# Mutating a minibinder against the endoribonuclease YbeY

The binder covers a varied surface on YbeY, an endoribonuclease from Candidatus Magasanikbacteria. A helix presents hydrophobic side chains among lysines and arginines, a neighbouring β-sheet offers an exposed strand edge, and beyond it lie histidines and acidic residues. The 80-residue minibinder meets this surface with three helices and a strand near its C-terminus.

Target sequence: MSYNIYQSVRYVKLSKKYIESVIETVMVDLKKKNKEISVHLVGDKKMKTMNRIYRKINKTTDVIAFAVQEGRVFDEADLGDIFINVNQVERQAKKQSIPYKEEFARVLIHGILHLNGYDHATEKEEKKMFGIQEKILEKI

Starting binder: MAKTVDEAAEELRAALRRSPDDRDPAVRRARDAFRRAFAAETGERDPDVTEAGGSAGERLFQRMLQLERGEVRVFVRDRR

The two are predicted to dock like this:
Amino acid sequence: MSYNIYQSVRYVKLSKKYIESVIETVMVDLKKKNKEISVHLVGDKKMKTMNRIYRKINKTTDVIAFAVQEGRVFDEADLGDIFINVNQVERQAKKQSIPYKEEFARVLIHGILHLNGYDHATEKEEKKMFGIQEKILEKI
Amino acid sequence: MAKTVDEAAEELRAALRRSPDDRDPAVRRARDAFRRAFAAETGERDPDVTEAGGSAGERLFQRMLQLERGEVRVFVRDRR
């Protein structure tokens, strides 16, 4: 299995080993060991700029995923990119009174599920996707 | 005056709508302006940029090109 981790923030409160273990657990659970993903650790400023550029929303957010559409690209192994705002995840974890590691893993799993074709556009899709998300999180 | 990232992104998007082709001279000019504006706003280089991927701005340009070609979709979470 193949993954890349990029960091444009100076400090991340999680080891690369932990982040790699989350990616591996998710990709094994989804039976996608032959696929490649890229994870980008960013902050509020870059995420707000990206959200504005790509979605025309002048606010930061916790994750943006660029999912490669199957059958539309030459490299079928590439599932796409996940940009995680480590600053927002930290604030979300504090607000919910849960460990930072847990919220980070939840957000990363969510992004990986999107790269694997899951969505939450309907109530049924949302229940299924979030159910899978939380079951995987229990294995972390 | 230097272009803002918003101005550069909008000009790039317009060029891509006319020609979703990274060999098009107008697209290349708009890409270069976008890369400069993005670097200026976000504080320089991505320290983990691969040689194959180039700068962070180049990577985001490629995603914008792919979006225009229908090759990628964008998803968000919006959780509290």

All structures and binding outcomes here are computed predictions, not experimental measurements. Each mutant is made from, and compared with, the best design so far, and mutated residues always belong to the binder.

## F34→N, R59→K and L60→H

Predicted affinity falls after F34→N, R59→K and L60→H. N34 loses the phenylalanine's contact with target I53, and K59 turns from target H40 toward S38 and D78. H60 keeps target Y54 but gives up M50 and F83. Polar replacements probably suit these hydrophobic patches poorly, although the three effects cannot be separated.

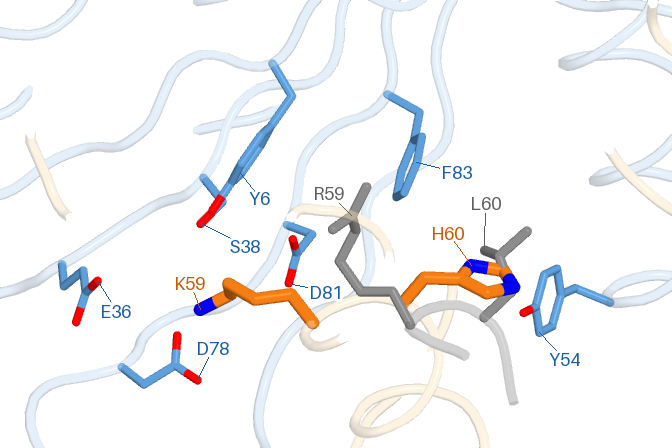
R59→K and L60→H near target S38, Y54, D78 and F83, with old side chains gray, new ones orange and target residues blue. In every panel, a dashed line is a polar contact in that particular model; only those that persist from model to model count as bonds in the text.

## M64→L and R73→P

With M64→L and R73→P, modelled binding stays about level, and neither is kept. L64, in the third helix, retains target Y54 but loses I53. In the strand, P73 gives up a salt bridge to target D119 while preserving the backbone hydrogen bond to A67, suggesting that the bridge is dispensable.

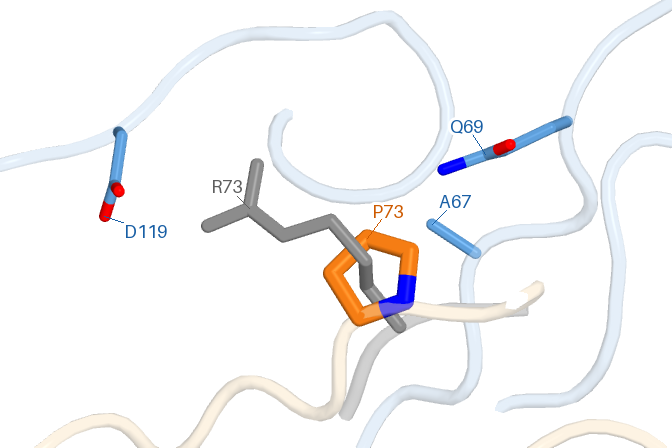
R73→P beside target A67, Q69 and D119.

## T42→V and D78→E

The T42→V, D78→E mutant is a predicted improvement and becomes the best design so far. In the second helix, valine replaces threonine's hydroxyl with a methyl and rests against target K46 and T49, previously only grazed. In the terminal loop, D78 had no stable partner, whereas the longer glutamate forms a salt bridge with target R55 and a hydrogen bond with T61. Either mutation could account for the gain.

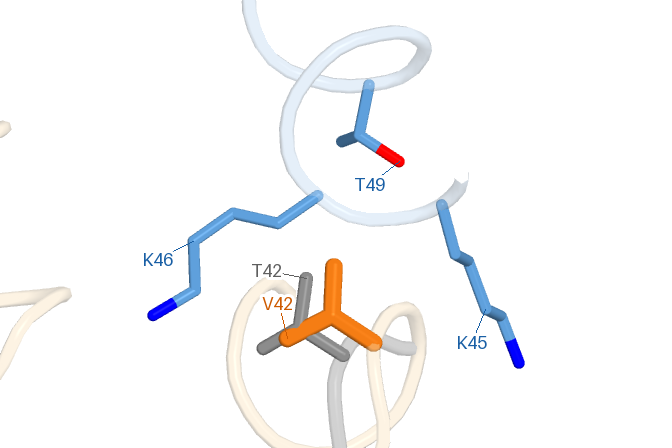
T42→V beside target K45, K46 and T49.

## V42→P and E71→L

Computed affinity is reduced after V42→P and E71→L. Proline abandons valine's packing on target K46 and T49 and, lacking an amide hydrogen, may disturb the second helix. L71 keeps the backbone bond to target Q69 but loses contact with R72 and V73. Both mutations are discarded.

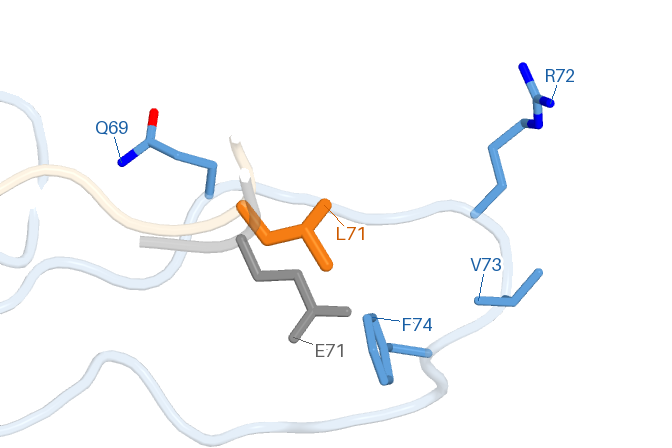
E71→L near target Q69, R72, V73 and F74.

## F75→K

F75→K leaves predicted binding essentially where it was, so phenylalanine stays. Lysine preserves the strand's backbone bond to target A65 and its contact with H114, while trading packing on A67 and D119 for a salt bridge to D119. The exchange appears roughly even.

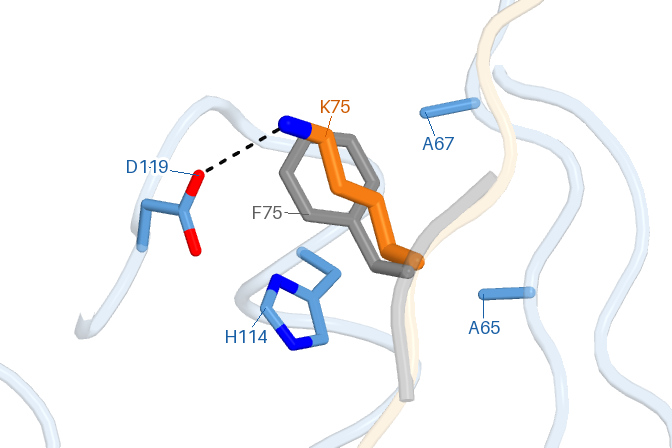
F75→K among target A65, A67, H114 and D119.

## R13→V, V76→I and E78→D

The R13→V, V76→I, E78→D mutant is a large predicted regression. V13 cannot make arginine's hydrogen bond to the backbone of target I53. I76 touches more of the target but loses backbone bonds to H114 and H120, and the shorter D78 scarcely reaches R55 and T61. Binder R77 also loses its salt bridge to target E103. The added packing apparently cannot replace these polar links.

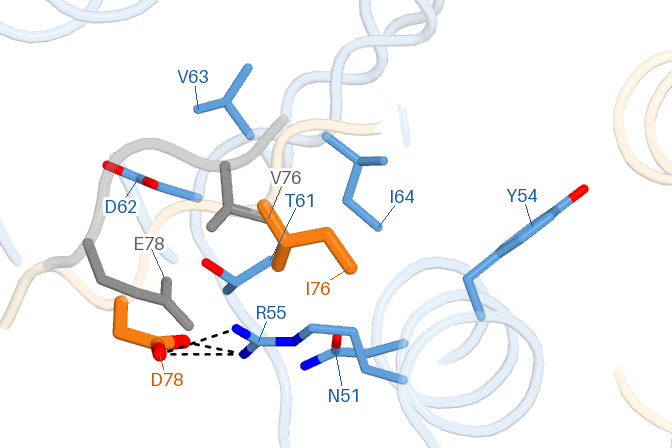
V76→I and E78→D near target Y54, R55, T61 and I64.

## R73→Y

Predicted affinity is about the same after R73→Y, which is not retained. Like arginine, tyrosine lies against target Q69 and keeps the backbone bond to A67. Together with the proline mutant, this suggests that position 73 works mainly through its backbone.

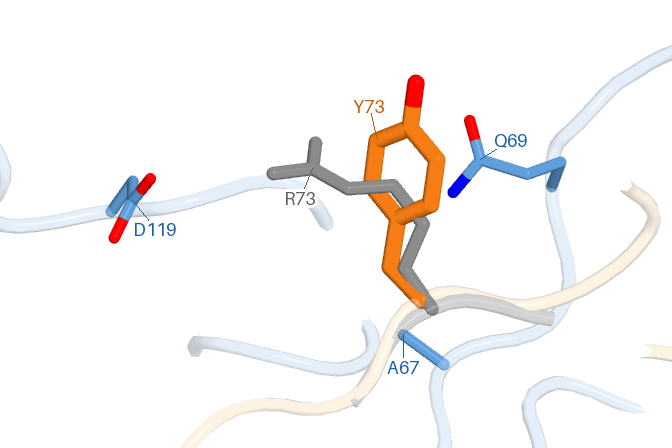
R73→Y beside target A67, Q69 and D119.

## E51→P

With E51→P, modelled binding holds steady, and the mutation is left behind. Neither residue makes lasting contact with the target from this loop, which seems able to accommodate proline's rigidity.

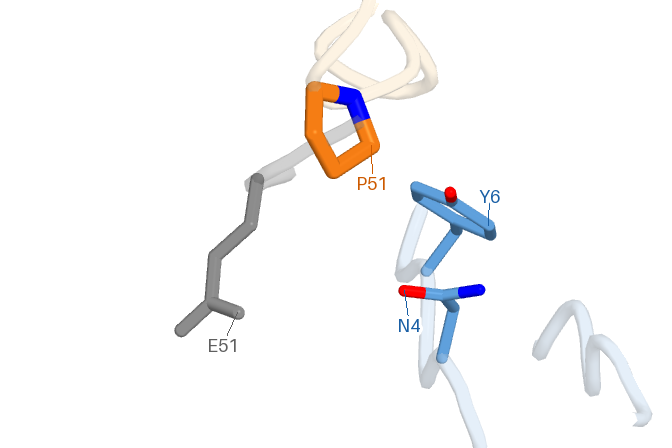
E51→P near target N4 and Y6, with the old binder superimposed on the new pose.

## E41→D

The E41→D mutant is predicted to bind less well than the best design so far. Aspartate, in the second helix, hydrogen-bonds to target T49 but loses glutamate's salt bridge to R52. The charge is identical, so the shorter reach is a likely cause.

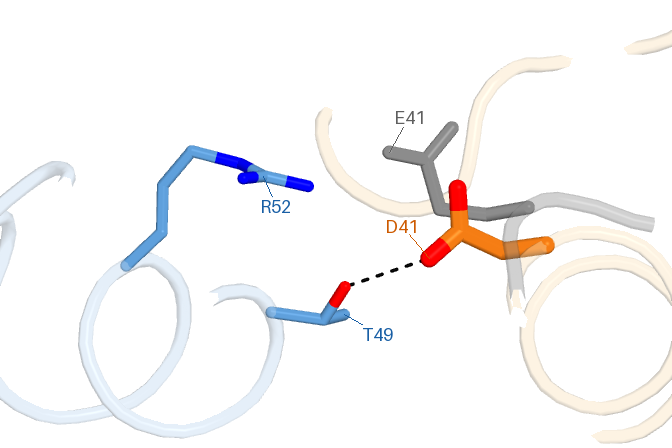
E41→D beside target T49 and R52.

## L16→I, A56→F and M64→L

Computed affinity improves after L16→I, A56→F and M64→L, and all three are carried forward. Position 16 has no stable target contact either way, and L64 adds target I53 to its contact with Y54. In the third helix, A56 only brushed target K46, whereas phenylalanine spans S8, V42, K46, M50 and F83. Nearby, binder R59 gains hydrogen bonds to target S8 and H40. Filling this largely hydrophobic space is a plausible explanation, but A56→F is not tested alone.

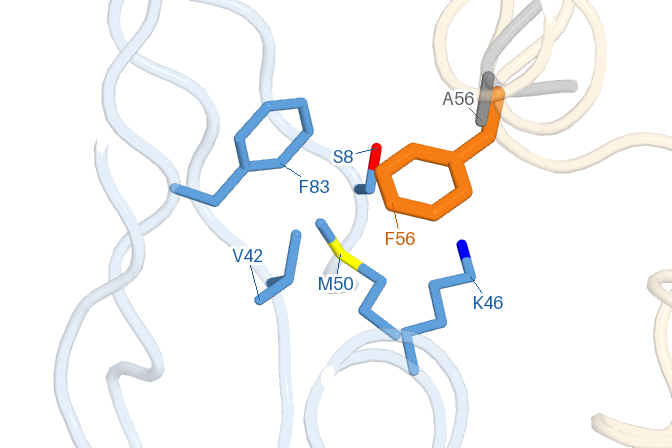
A56→F among target S8, V42, K46, M50 and F83.

## E51→Q

E51→Q makes no clear difference to predicted binding and is not adopted. The glutamate now touches target Y6, and glutamine loses that contact, which therefore seems to contribute little.

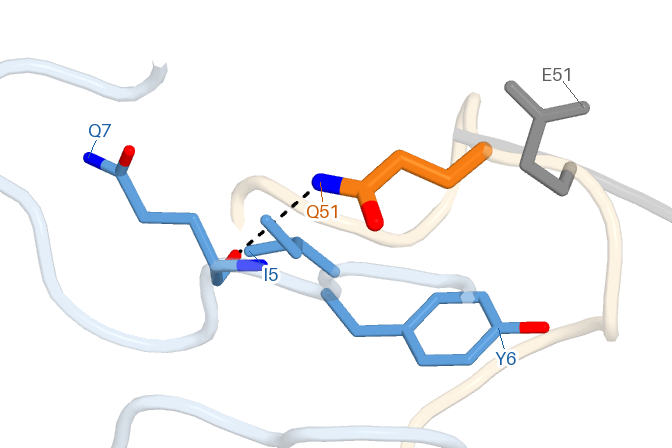
E51→Q near target I5, Y6 and Q7.

## G43→N, R63→Q and R77→I

The G43→N, R63→Q, R77→I mutant is a predicted step back. Position 43 loses only a glancing contact with target K45. Q63 preserves arginine's packing but exchanges its salt bridge to target D81 for a hydrogen bond. I77 retains only target H110, losing V107 and the salt bridges to D62 and E103. These acidic sites probably favor positive partners, though neither arginine is replaced alone.

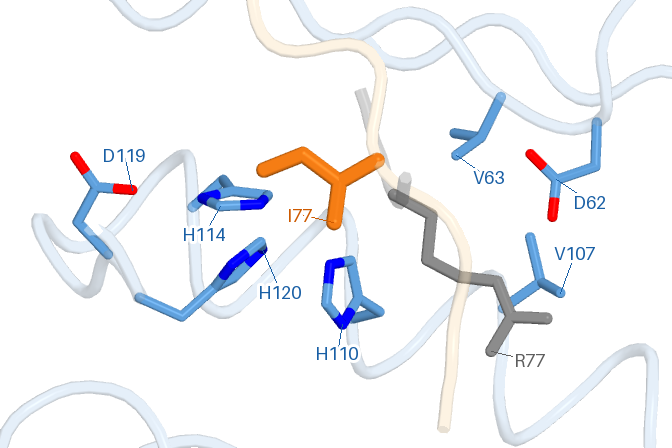
R77→I near target D62, V63, V107 and H110.

## L64→Y

Predicted affinity declines after L64→Y. Tyrosine keeps leucine's packing on target I53 and Y54 and adds a hydrogen bond to the I53 backbone. The contacts do not explain the decline, although the ring may fit less comfortably than leucine or methionine.

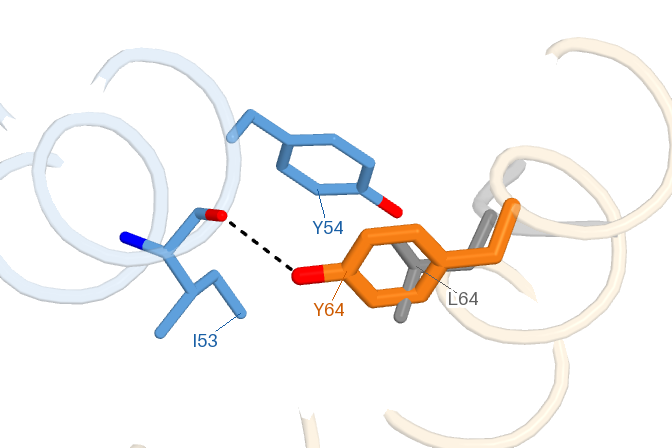
L64→Y against target I53 and Y54.

## E41→M, L60→Y and F75→Y

With E41→M, L60→Y and F75→Y, modelled binding drops sharply. Methionine touches target T49 but cannot form the salt bridge to R52. Y60 keeps target M50 while losing its packing on Y54 and F83, perhaps through excess bulk. Y75 reproduces phenylalanine's contacts, so the first two mutations are the likelier causes.

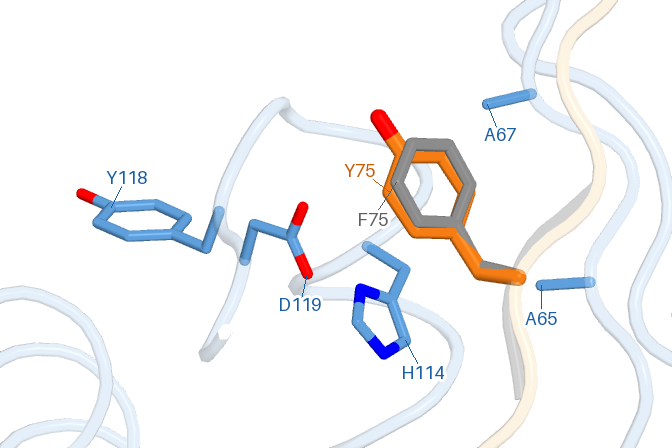
F75→Y among target A65, A67, H114 and D119.

## A52→P

The A52→P mutant is predicted to bind better and becomes the best design so far. Alanine has no stable target contact, and proline only skims target Y6, so direct contacts do not explain the gain. Proline may stiffen the loop before the third helix. Elsewhere, binder F38 gains target M50 and binder L67 gains Y54, while some other packing is lost.

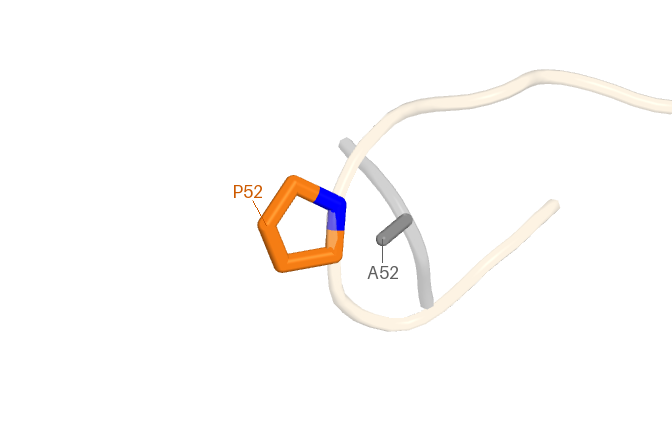
A52→P, with no target residue close enough to be drawn.

## F34→L and E44→Y

Computed affinity is greatly reduced after F34→L and E44→Y. Leucine loses the ring's contact with target I53, as does neighbouring binder F38. In the following loop, tyrosine forfeits glutamate's salt bridge to target K46, although binder D46 picks up that lysine. This mutant alone cannot apportion the loss.

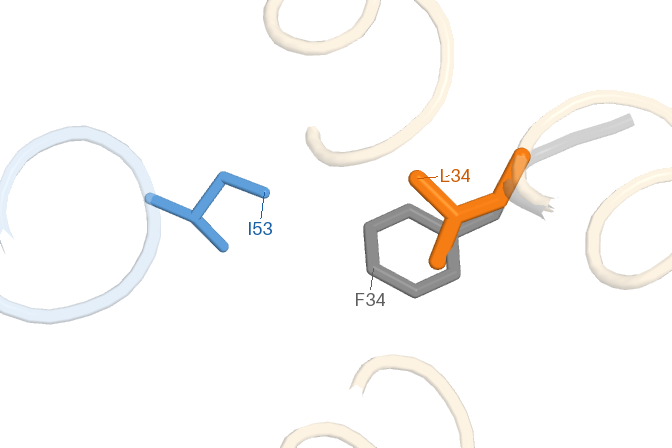
F34→L beside target I53.

## F56→Q and R59→S

F56→Q and R59→S lower predicted binding substantially. Glutamine makes no lasting contact where phenylalanine lay against target S8, V42, K46 and F83. Serine is too short to reproduce arginine's packing on target Y6 and H40 or its hydrogen bonds to S8 and H40. Together they appear to loosen the third helix's hold on the sheet.

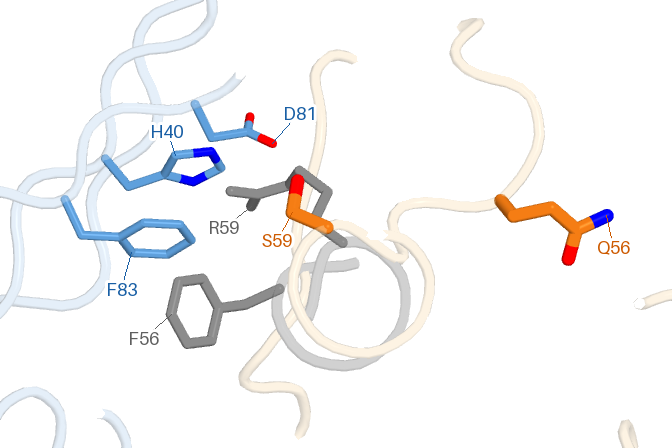
F56→Q and R59→S near target H40, D81 and F83, with the old binder superimposed on the new pose.

## F34→L

The F34→L mutant falls far behind the best design so far in predicted binding. Leucine hardly reaches target I53, and binder L60 and L67 lose contact with target F83 and Y54, respectively. This mutation is thus sufficient for a large loss without E44→Y. Hydrophobicity alone seems inadequate here, and the ring may also brace the binder's helices.

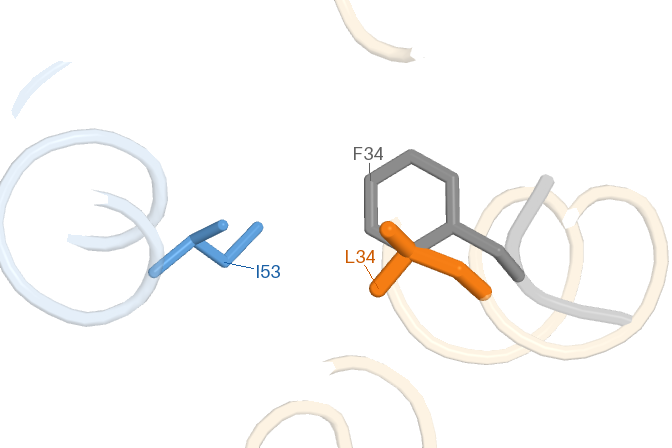
F34→L on its own, beside target I53.

## L60→I and V72→I

Predicted affinity is lower after L60→I and V72→I. Both keep their partners: target M50, Y54 and F83 for position 60, and target F66, A67 and V68 for position 72. Binder V5 and F38 lose some packing on the target helix, but the contacts give no clear explanation. Isoleucine's β-branching may suit the third helix less well.

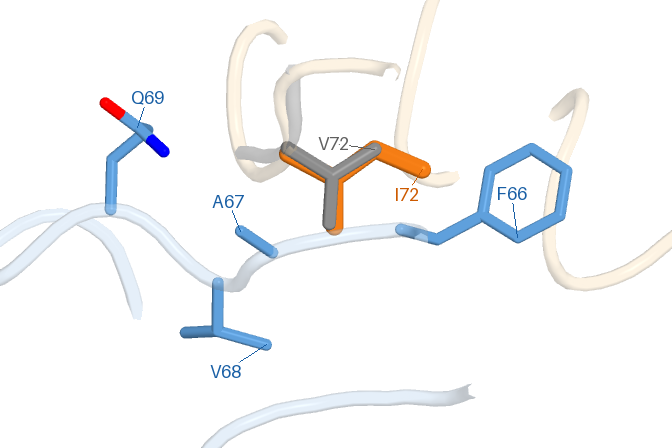
V72→I against target F66, A67, V68 and Q69.

## The final design

The best design overall carries L16→I, T42→V, A52→P, A56→F, M64→L and D78→E. Its interface is confidently modelled, and it is predicted to bind far better than the starting binder.

Final binder: MAKTVDEAAEELRAAIRRSPDDRDPAVRRARDAFRRAFAAEVGERDPDVTEPGGSFGERLFQRLLQLERGEVRVFVRERR

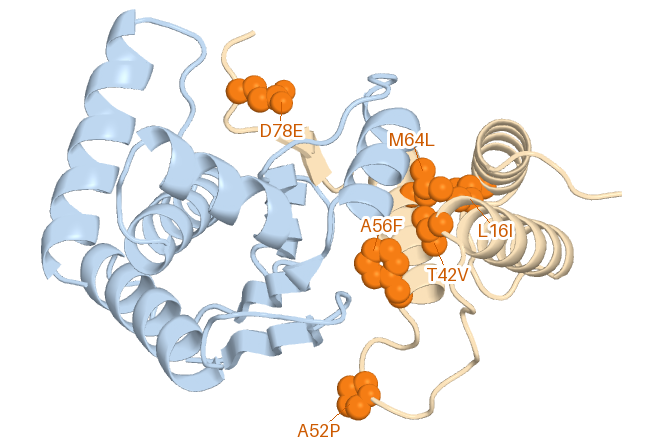
The final complex, with the target pale blue, the binder pale orange and side chains that differ from the start as orange spheres.

## What the predictions favor against YbeY

The predictions favor close hydrophobic packing along the target helix from K46 to Y54 and on adjacent F83. The clearest case is binder F34 against target I53. Binder F38, V42, F56, L60 and L64 complete this face, though their individual contributions are less certain. Before the third helix, proline is favored over alanine at binder position 52.

Around this face, the models prefer long, complementary charged side chains. Binder E41 reaches target R52 and E78 reaches R55, while binder R63 pairs with target D81 and R77 with D62 and E103. Binder R59 hydrogen-bonds to target S8 and H40. Of these, only position 41 is tested in isolation.

The binder strand pairs with target A65 and A67 through its backbone, and the side chains at binder positions 73 and 75, like loop position 51, tolerate the replacements tested singly. The predictions argue against shrinking F34, shortening E41 or placing tyrosine at position 64. On the weaker evidence of combined mutations, they also discourage replacing L60, putting proline at 42 or a polar residue at 56, and removing the interface arginines at 13, 59, 63 and 77.